# Design review: a helical minibinder against PtsH

The target is PtsH from Pseudomonadota, a member of the HPr family of bacterial phosphocarrier proteins; the sequence used here may be only one domain. The site combines helical surfaces with neighbouring loops and presents a cluster of methionines, a histidine and several charged side chains.

Target sequence: MPRATPKLFRPSEKPRRPACLPTHPFSDGLRQEENAMQKQSIEIINKLGLHARASSKFTQTASQFQSEVWVTKNGNRVNGKSIMGLMMLAAAKGSVIELETDGPDEAAAMQALADLINDYFGEGE

Starting binder, 82 residues: SDEELEDIVRRAHRAIELATSEPRKVIKHIRKYKKNFTALFDAEDEGDAEDAARYLREVKRYLRKLERLGRRVARAARRARQ

The two are predicted to dock like this:
Amino acid sequence: MPRATPKLFRPSEKPRRPACLPTHPFSDGLRQEENAMQKQSIEIINKLGLHARASSKFTQTASQFQSEVWVTKNGNRVNGKSIMGLMMLAAAKGSVIELETDGPDEAAAMQALADLINDYFGEGE
Amino acid sequence: SDEELEDIVRRAHRAIELATSEPRKVIKHIRKYKKNFTALFDAEDEGDAEDAARYLREVKRYLRKLERLGRRVARAARRARQ
């Protein structure tokens, strides 16, 4: 059969096991490391909630990082780097949102965003 | 005033929730609302009271459009249940 072309496998193949276990400190490049994404539930505590300015500060902070940022409220998942997405959540004071950060700087991104929220988006209340 | 901004934001959030089944319509009105709200804060930060007053009027205008959309969507949903 003349169409028997050997397939070259890429060094990075999908993991074969569930992703919940810690990965080794080294990867030889033949397997994709398990994703260690960050996920955290946080309450919105500022008086105006996730309004236009707060959403702008959120996206400005999130955009400083390479990691993907996702925000979920009541099952509605939006891109945390999209101010229009954040506005669509309509997250008032007292809302609980779930933050997800996924990427090379995911821990720093999570810390920065959680700190921003817990600092009342710099609004003093 | 802070009370006025709280009222505006509360009303906007409620209108968006009512209209969530029409995301494309909501995004259009939110974009205009957000643009003017951002300009309002920028004008206040610069101490430009005339521009701040103008942008506040525009924020209120687009808030009313959002509220009409929310009511329209809610009415349509109620009729669909008949």

All structures and binding effects described here are computed, and confirming them would take experiments. Each round mutates the baseline, meaning the best design so far, and is compared with it.

## The edges of the interface

Round 1 tests E6M in the binder's first helix, where Glu6 lies against target Lys47 and Leu48 and forms a salt bridge with the lysine. The mutation is predicted to impair binding and is dropped. The variant cannot be placed reliably, so its contacts are unknown, but an uncharged methionine cannot keep the salt bridge, which may explain the loss.

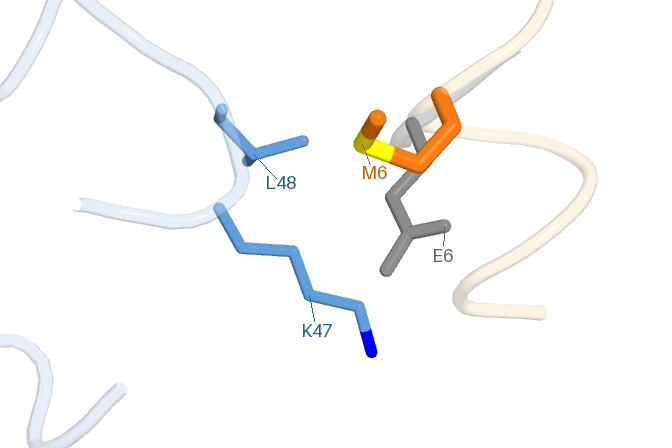
E6M beside target Lys47 and Leu48, with the old side chain in gray, the new one in orange and target residues in blue. In every panel, a dashed line is a polar contact in that particular model; the text counts only contacts that most of the models share.

Round 2 makes P23M at the start of the binder's second helix, where Pro23 only grazes target Met88. Predicted affinity falls, and proline stays. Again the bound arrangement is uncertain. Proline often suits the first turn of a helix, so its value here may lie in shaping the binder.

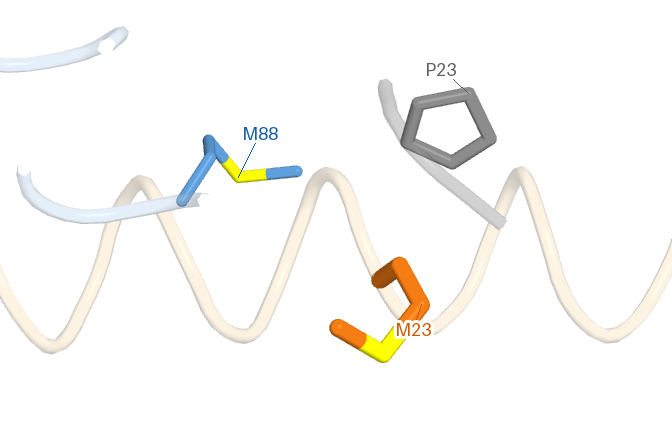
P23M near target Met88, with the variant laid onto the earlier design's pose.

Round 3 tries D42N further along that helix, where Asp42 has only marginal contact with target Arg53. Predicted binding is essentially unchanged, and the baseline stands. The asparagine finds no lasting partner, suggesting that this charge contributes little in the starting design.

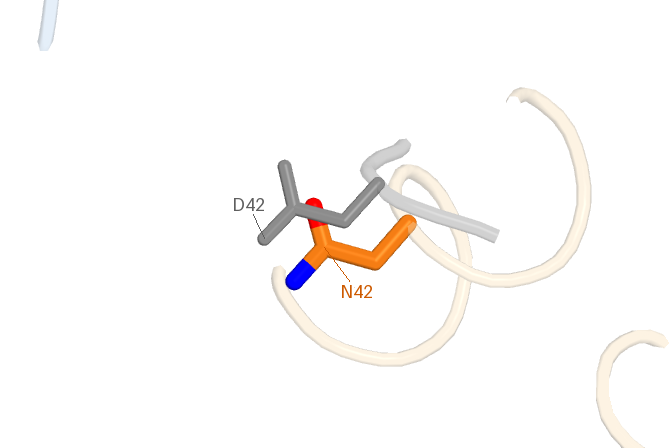
D42N, with no target residue close enough to be drawn.

## The second helix, from target Arg53 to the methionines

Round 4 introduces F41E, replacing a binder phenylalanine that rests against target His51 and Arg53. The modelled interaction gets much stronger, and this variant becomes the baseline. Binder Glu41 lies against Arg53 and makes a backbone hydrogen bond to it, although it also sits near the like charge of target Glu123.

Elsewhere, binder His13 gains a hydrogen bond to target His51, and binder Glu17 and Ile27 meet target Ala90 and Met84, respectively. Binder Glu6 leaves target Leu48. Such scattered changes suggest that removing the bulky ring lets the whole binder settle differently.

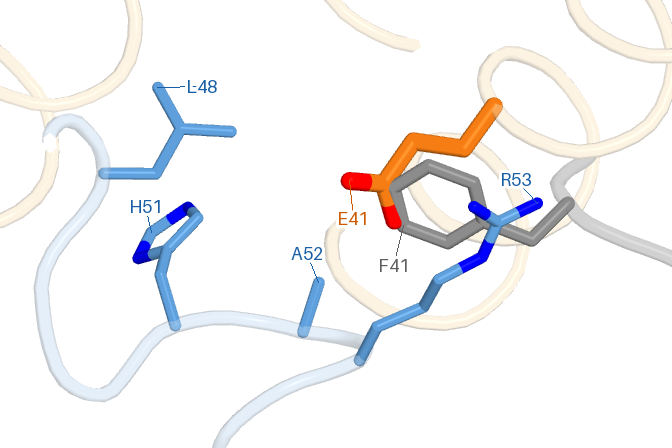
F41E with target Leu48, His51, Ala52 and Arg53.

Round 5 examines I27R, at a binder isoleucine that now touches target Met84. Predicted binding is reduced, so isoleucine is retained. Arginine still reaches Met84, and the contacts alone do not explain the result. Placing a charge beside a nonpolar patch may carry a cost.

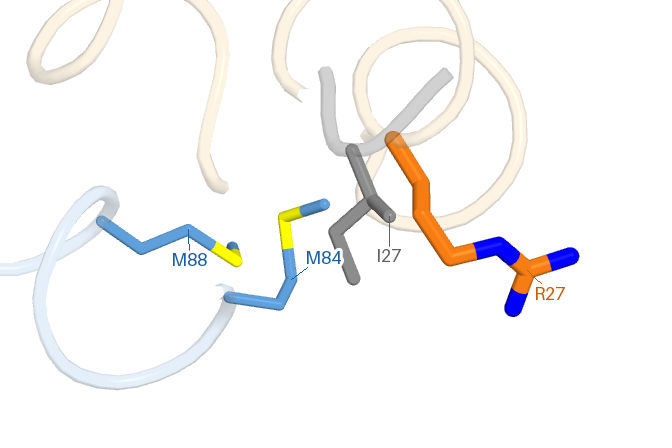
I27R beside target Met84 and Met88.

Round 6 makes I30L, where binder Ile30 sits among target Met84, Met87 and Met88. Predicted affinity rises sharply, and the mutation joins the baseline. Leucine touches the same methionines, while binder Glu41 loses its backbone hydrogen bond to target Arg53. The gain probably comes from shape: leucine branches further from the backbone, which may fit this patch better, and it also favors a helix more than isoleucine does.

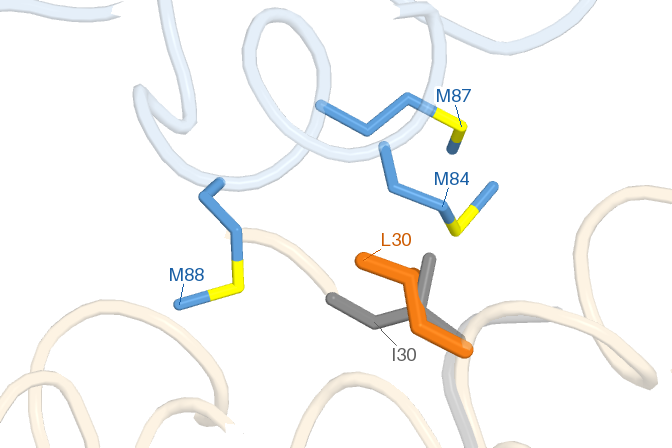
I30L among target Met84, Met87 and Met88.

Round 7 combines K34V+T38L. Binder Lys34 contacts target Ala52, Ile83, Met84 and Met87 and hydrogen-bonds to Ser56, while binder Thr38 just brushes Ala52. The pair is predicted to improve binding, and both mutations are carried forward.

Val34 keeps the contacts with Met84 and Met87, and Leu38 lies against target Ala52 and Arg53. Binder Glu41 regains its backbone hydrogen bond, while binder Tyr33 loses touch with Met87. Nonpolar side chains plausibly cover this surface with less cost in shedding water, but neither mutation can be credited alone.

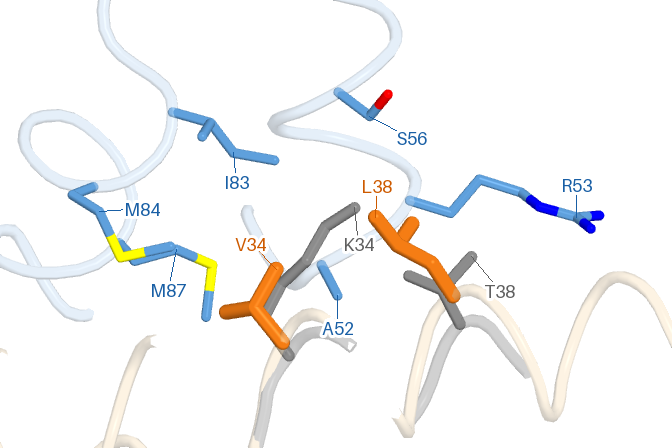
K34V+T38L with target Ala52, Arg53, Ser56, Ile83, Met84 and Met87.

Round 8 tests E41P. In this baseline, binder Glu41 hydrogen-bonds to target His51 and engages target Arg53 through packing, a salt bridge and the backbone hydrogen bond, still with target Glu123 nearby. Predicted binding is greatly reduced, and the mutation is set aside. No dependable bound structure emerges. Proline lacks the amide hydrogen needed within a helix, so it probably distorts this stretch.

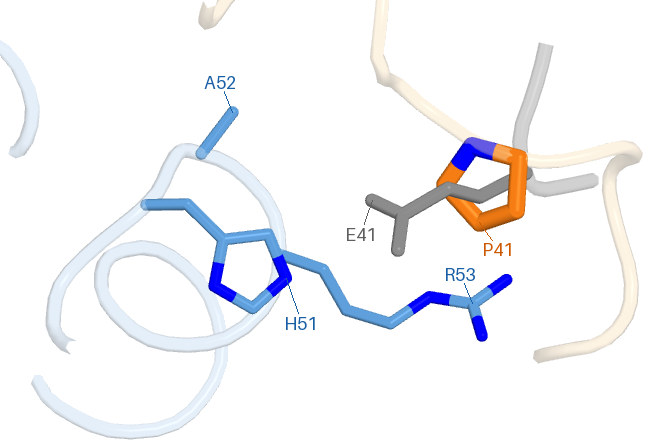
E41P beside target His51, Ala52 and Arg53.

Round 9 applies L30Q+E41I, changing the binder's leucine in the methionine cluster and its glutamate at target His51 and Arg53. The modelled interaction gets much weaker, and neither mutation is kept. Gln30 touches target Met88 and hydrogen-bonds to its backbone but leaves Met84 and Met87, while Ile41 scarcely reaches target Ala52 and Arg53. Binder Glu6 loses its packing against target Lys47, and binder Glu17 parts from target Lys73 and Ala90. A polar amide among methionines is a likely liability, though the isoleucine may contribute too.

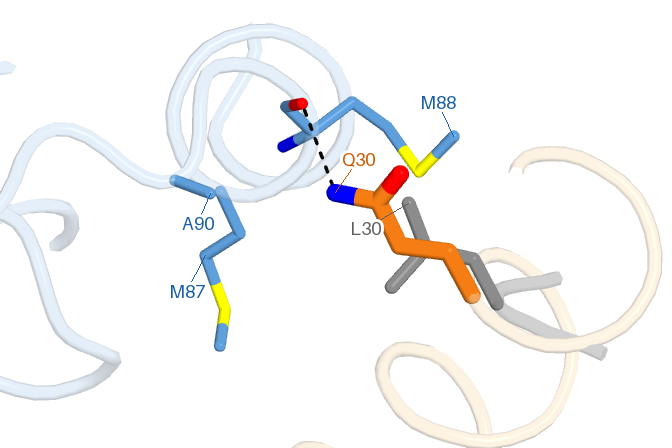
L30Q with target Met87, Met88 and Ala90, the old binder laid onto the new pose.

Round 10 replaces the same binder residues, facing the methionines and the His51 and Arg53 patch, with L30F+E41W. Predicted affinity falls steeply, leaving the baseline in place. Phe30 still touches target Met84, Met87 and Met88, and Trp41 meets target Leu48, His51 and Arg53. However, binder Val26 loses Met88, and binder Asp42 loses the salt bridge it makes to Arg53 in the baseline. One or both rings may be too bulky for the helix to seat properly.

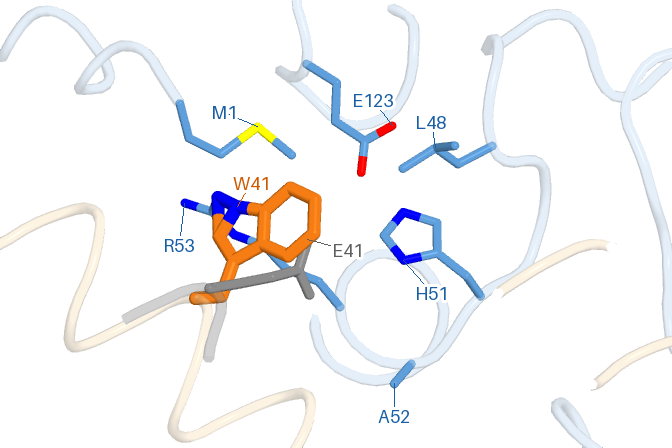
E41W with target Leu48, His51, Ala52, Arg53 and Glu123.

Round 11 tries R31V+E41S. Binder Arg31 leans on target Met84, and binder Glu41 links target His51 and Arg53. Predicted binding is about the same, so the pair is not adopted. Val31 keeps the Met84 contact, while Ser41 touches Arg53 without the glutamate's polar bonds. Binder Val34 and Leu38 pick up target Ala52 and Ser56, respectively, but binder Leu30 loses target Met88 and binder Asp42 its salt bridge. The polar bonds at position 41 appear dispensable, or else the new packing offsets their loss.

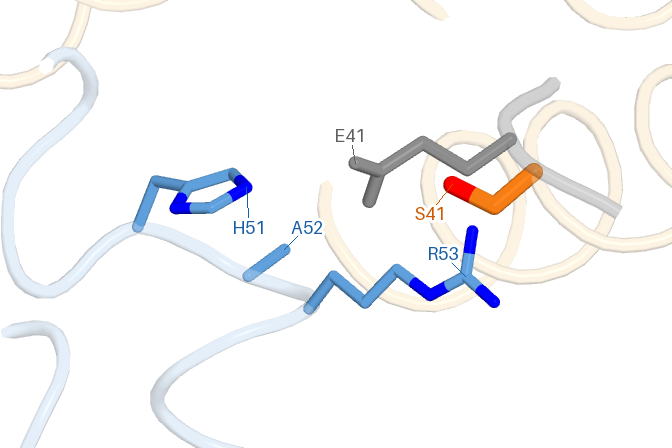
E41S beside target His51, Ala52 and Arg53.

## The first helix, its loop and the adjoining face of the second

Round 12 places T20L in the loop between these binder helices, where Thr20 has no persistent contact with the target. Predicted affinity holds level, and threonine remains. The leucine reaches target Met88, but this added contact may be too peripheral or mobile to matter.

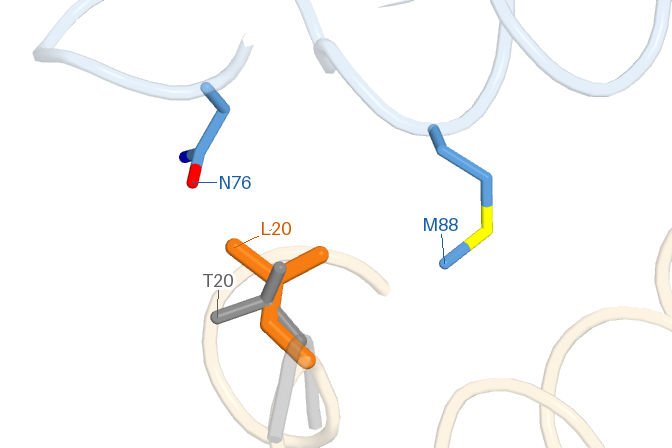
T20L near target Asn76 and Met88.

Round 13 combines H13Q+E41M. Binder His13 rests on target Ala90 and Ala92, while binder Glu41 bonds to target His51 and Arg53. The modelled interaction is about as strong as before, and the baseline stays. Gln13 keeps the alanine contacts and adds a hydrogen bond to the backbone of target Leu48; Met41 simply lies against Arg53. Binder Val34 and Leu38 again gain target Ala52 and Ser56, while binder Glu6 loses its packing with target Lys47 and binder Asp42 its salt bridge. Gains and losses may cancel.

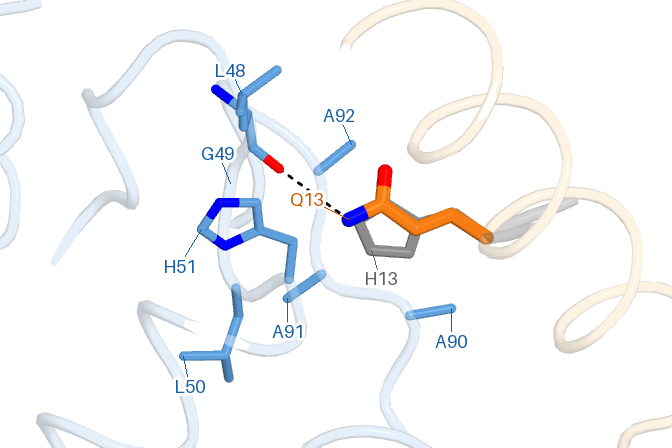
H13Q with target Leu48, Gly49, Leu50, His51, Ala90, Ala91 and Ala92.

Round 14 takes R31V alone, at the binder arginine beside target Met84. Predicted binding is effectively unchanged, and arginine is kept. Valine maintains the contact, so neither length nor charge seems necessary here. This also makes it unlikely that R31V conceals a large penalty from serine in round 11.

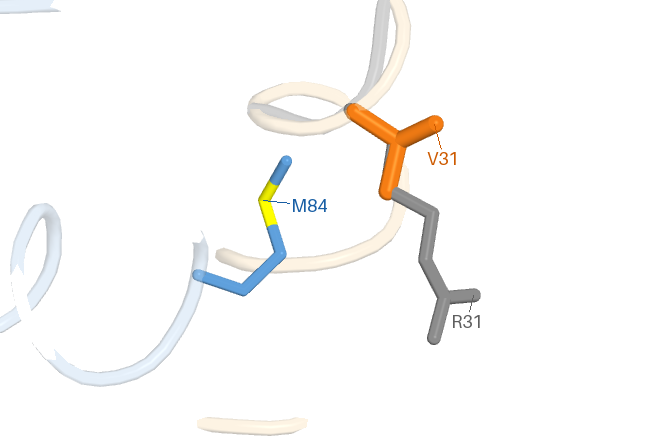
R31V beside target Met84.

Round 15 tests E17I+I27L. Binder Glu17 forms a salt bridge with target Lys73 and touches Ala90, while binder Ile27 now contacts target Met88. Predicted affinity stays about level, and neither mutation is taken up. Ile17 retains only Ala90, and Leu27 spans target Met84 and Met88. Either the salt bridge is worth little, as is common for exposed ion pairs, or the extra packing compensates.

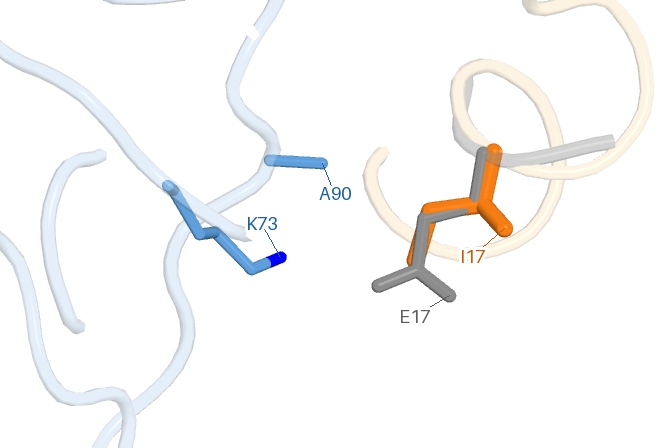
E17I with target Lys73 and Ala90.

## Around target His51 and Arg53, and the methionine cluster

Round 16 makes E41L alone, removing the binder carboxylate that bonds to target His51 and Arg53. The modelled interaction keeps roughly its strength, and the baseline is retained. Leucine preserves the packing and backbone hydrogen bond with Arg53 and brings no charge near target Glu123. A negative charge is therefore not required, which suggests that the gain from F41E owes more to losing phenylalanine.

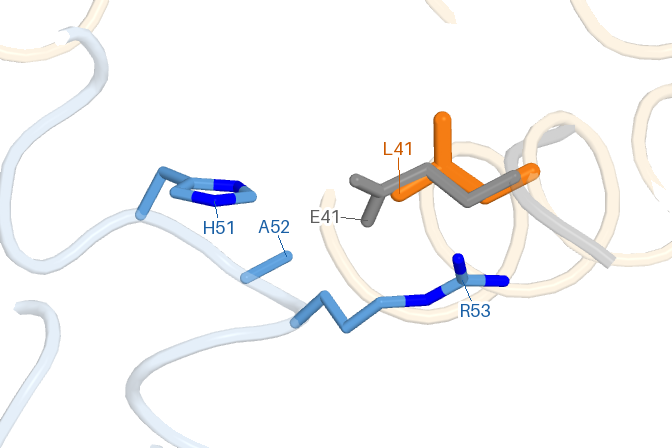
E41L beside target His51, Ala52 and Arg53.

Round 17 applies E17F+L30F. Binder Glu17 contacts target Lys73 and Ala90, and binder Leu30 sits among target Met84, Met87 and Met88. The pair is predicted to impair binding severely and is dropped. Phe17 has no stable target contact, Phe30 keeps the methionines, and binder Leu38 loses target Arg53. Because Phe30 also appears in round 10 and round 15 tolerates losing Glu17, crowding at position 30 is the likeliest cause, although L30F is not tested alone.

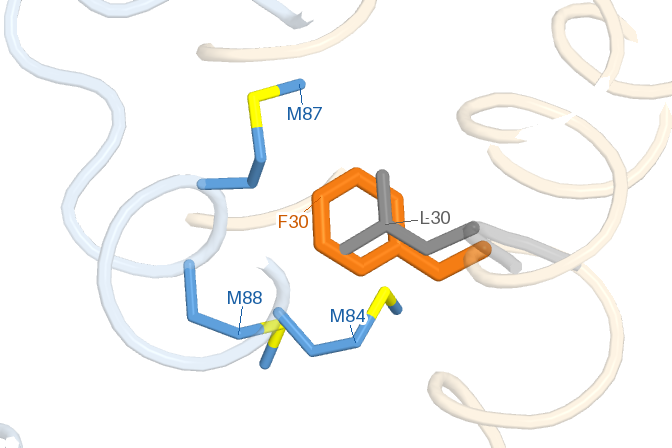
L30F among target Met84, Met87 and Met88.

Round 18 tries E41Q, exchanging the binder glutamate at target His51 and Arg53 for its neutral amide. Predicted binding is essentially unchanged, so glutamate stays. Gln41 keeps the packing and backbone hydrogen bond with Arg53, and binder Val34 gains target Ala52. With size nearly constant, this is further evidence that the charge brings little net benefit.

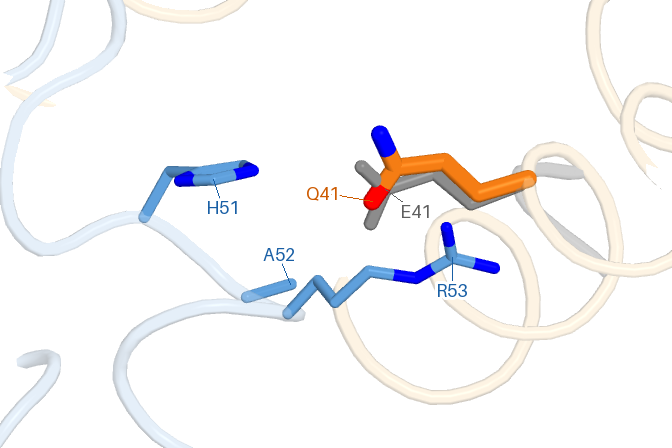
E41Q beside target His51, Ala52 and Arg53.

Round 19 combines V9L+E41A. Binder Val9 lies against target Leu48 and His51, and binder Glu41 engages target His51 and Arg53. Predicted affinity falls, and the pair is set aside. Leu9 keeps the valine's partners, while Ala41 retains only packing with Arg53. Binder Val34 and Leu38 gain target Ala52 and Ser56, but binder Glu6 and Phe37 lose their packing with target Lys47 and His51, respectively, and binder Asp42 loses its salt bridge. Leucine may crowd His51, or alanine may be too small; this round cannot separate them.

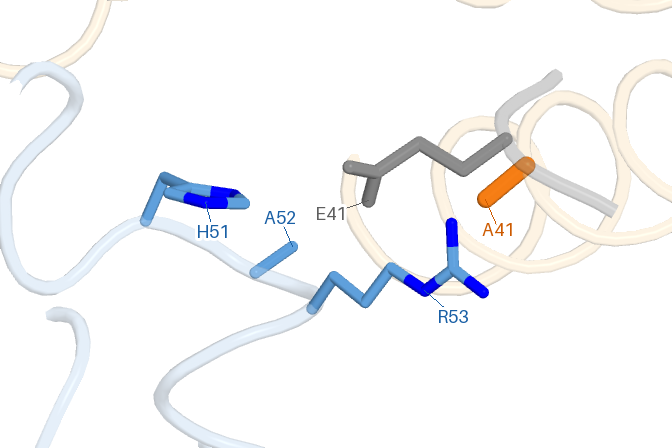
E41A beside target His51, Ala52 and Arg53.

## The interface as a whole

The best design is the baseline set in round 7. It carries I30L+K34V+T38L+F41E, its predicted binding is far stronger than that of the start, and its interface is modelled with confidence.

Final binder: SDEELEDIVRRAHRAIELATSEPRKVIKHLRKYVKNFLALEDAEDEGDAEDAARYLREVKRYLRKLERLGRRVARAARRARQ

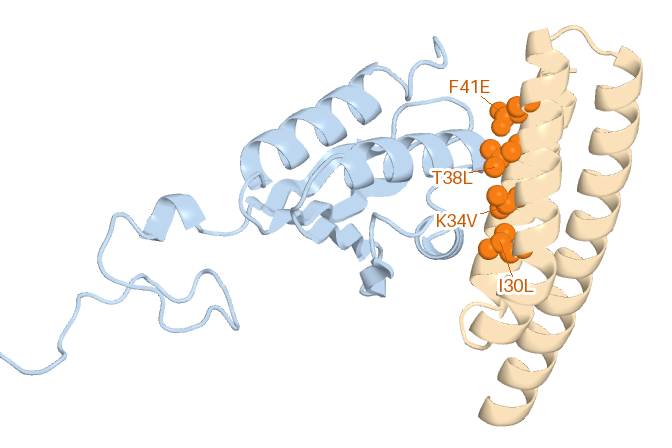
The whole final complex, with the target in pale blue, the binder in pale orange and side chains that differ from the start as orange spheres.

The predictions favor well-fitted aliphatic side chains over target Met84, Met87 and Met88. Binder Leu30 is central, with a large advantage over isoleucine, and is surrounded by Ile16, Val26, Ile27 and Val34. Binder Val34 and Leu38, favored as a pair, extend this nonpolar face toward target Ala52 and Arg53.

At binder position 41, the predictions favor a nonaromatic residue that fits against target Arg53, with charge mattering little. Glutamate, glutamine and leucine perform alike, as do serine and methionine in the combinations tried. Nearby, binder Val9 and Phe37 flank target His51, and binder Asp42 and Asp45 pair with Arg53. Binder Glu6, opposite target Lys47, and binder Pro23 are worth keeping, whereas positions 13, 17, 20 and 31 show some latitude.

The binder changes to avoid, on these predictions, are proline or phenylalanine at 41, arginine at 27, and methionine at 6 or 23. Glutamine or phenylalanine at 30, isoleucine or tryptophan at 41, phenylalanine at 17 and V9L+E41A are also suspect, though that evidence comes only from paired mutations.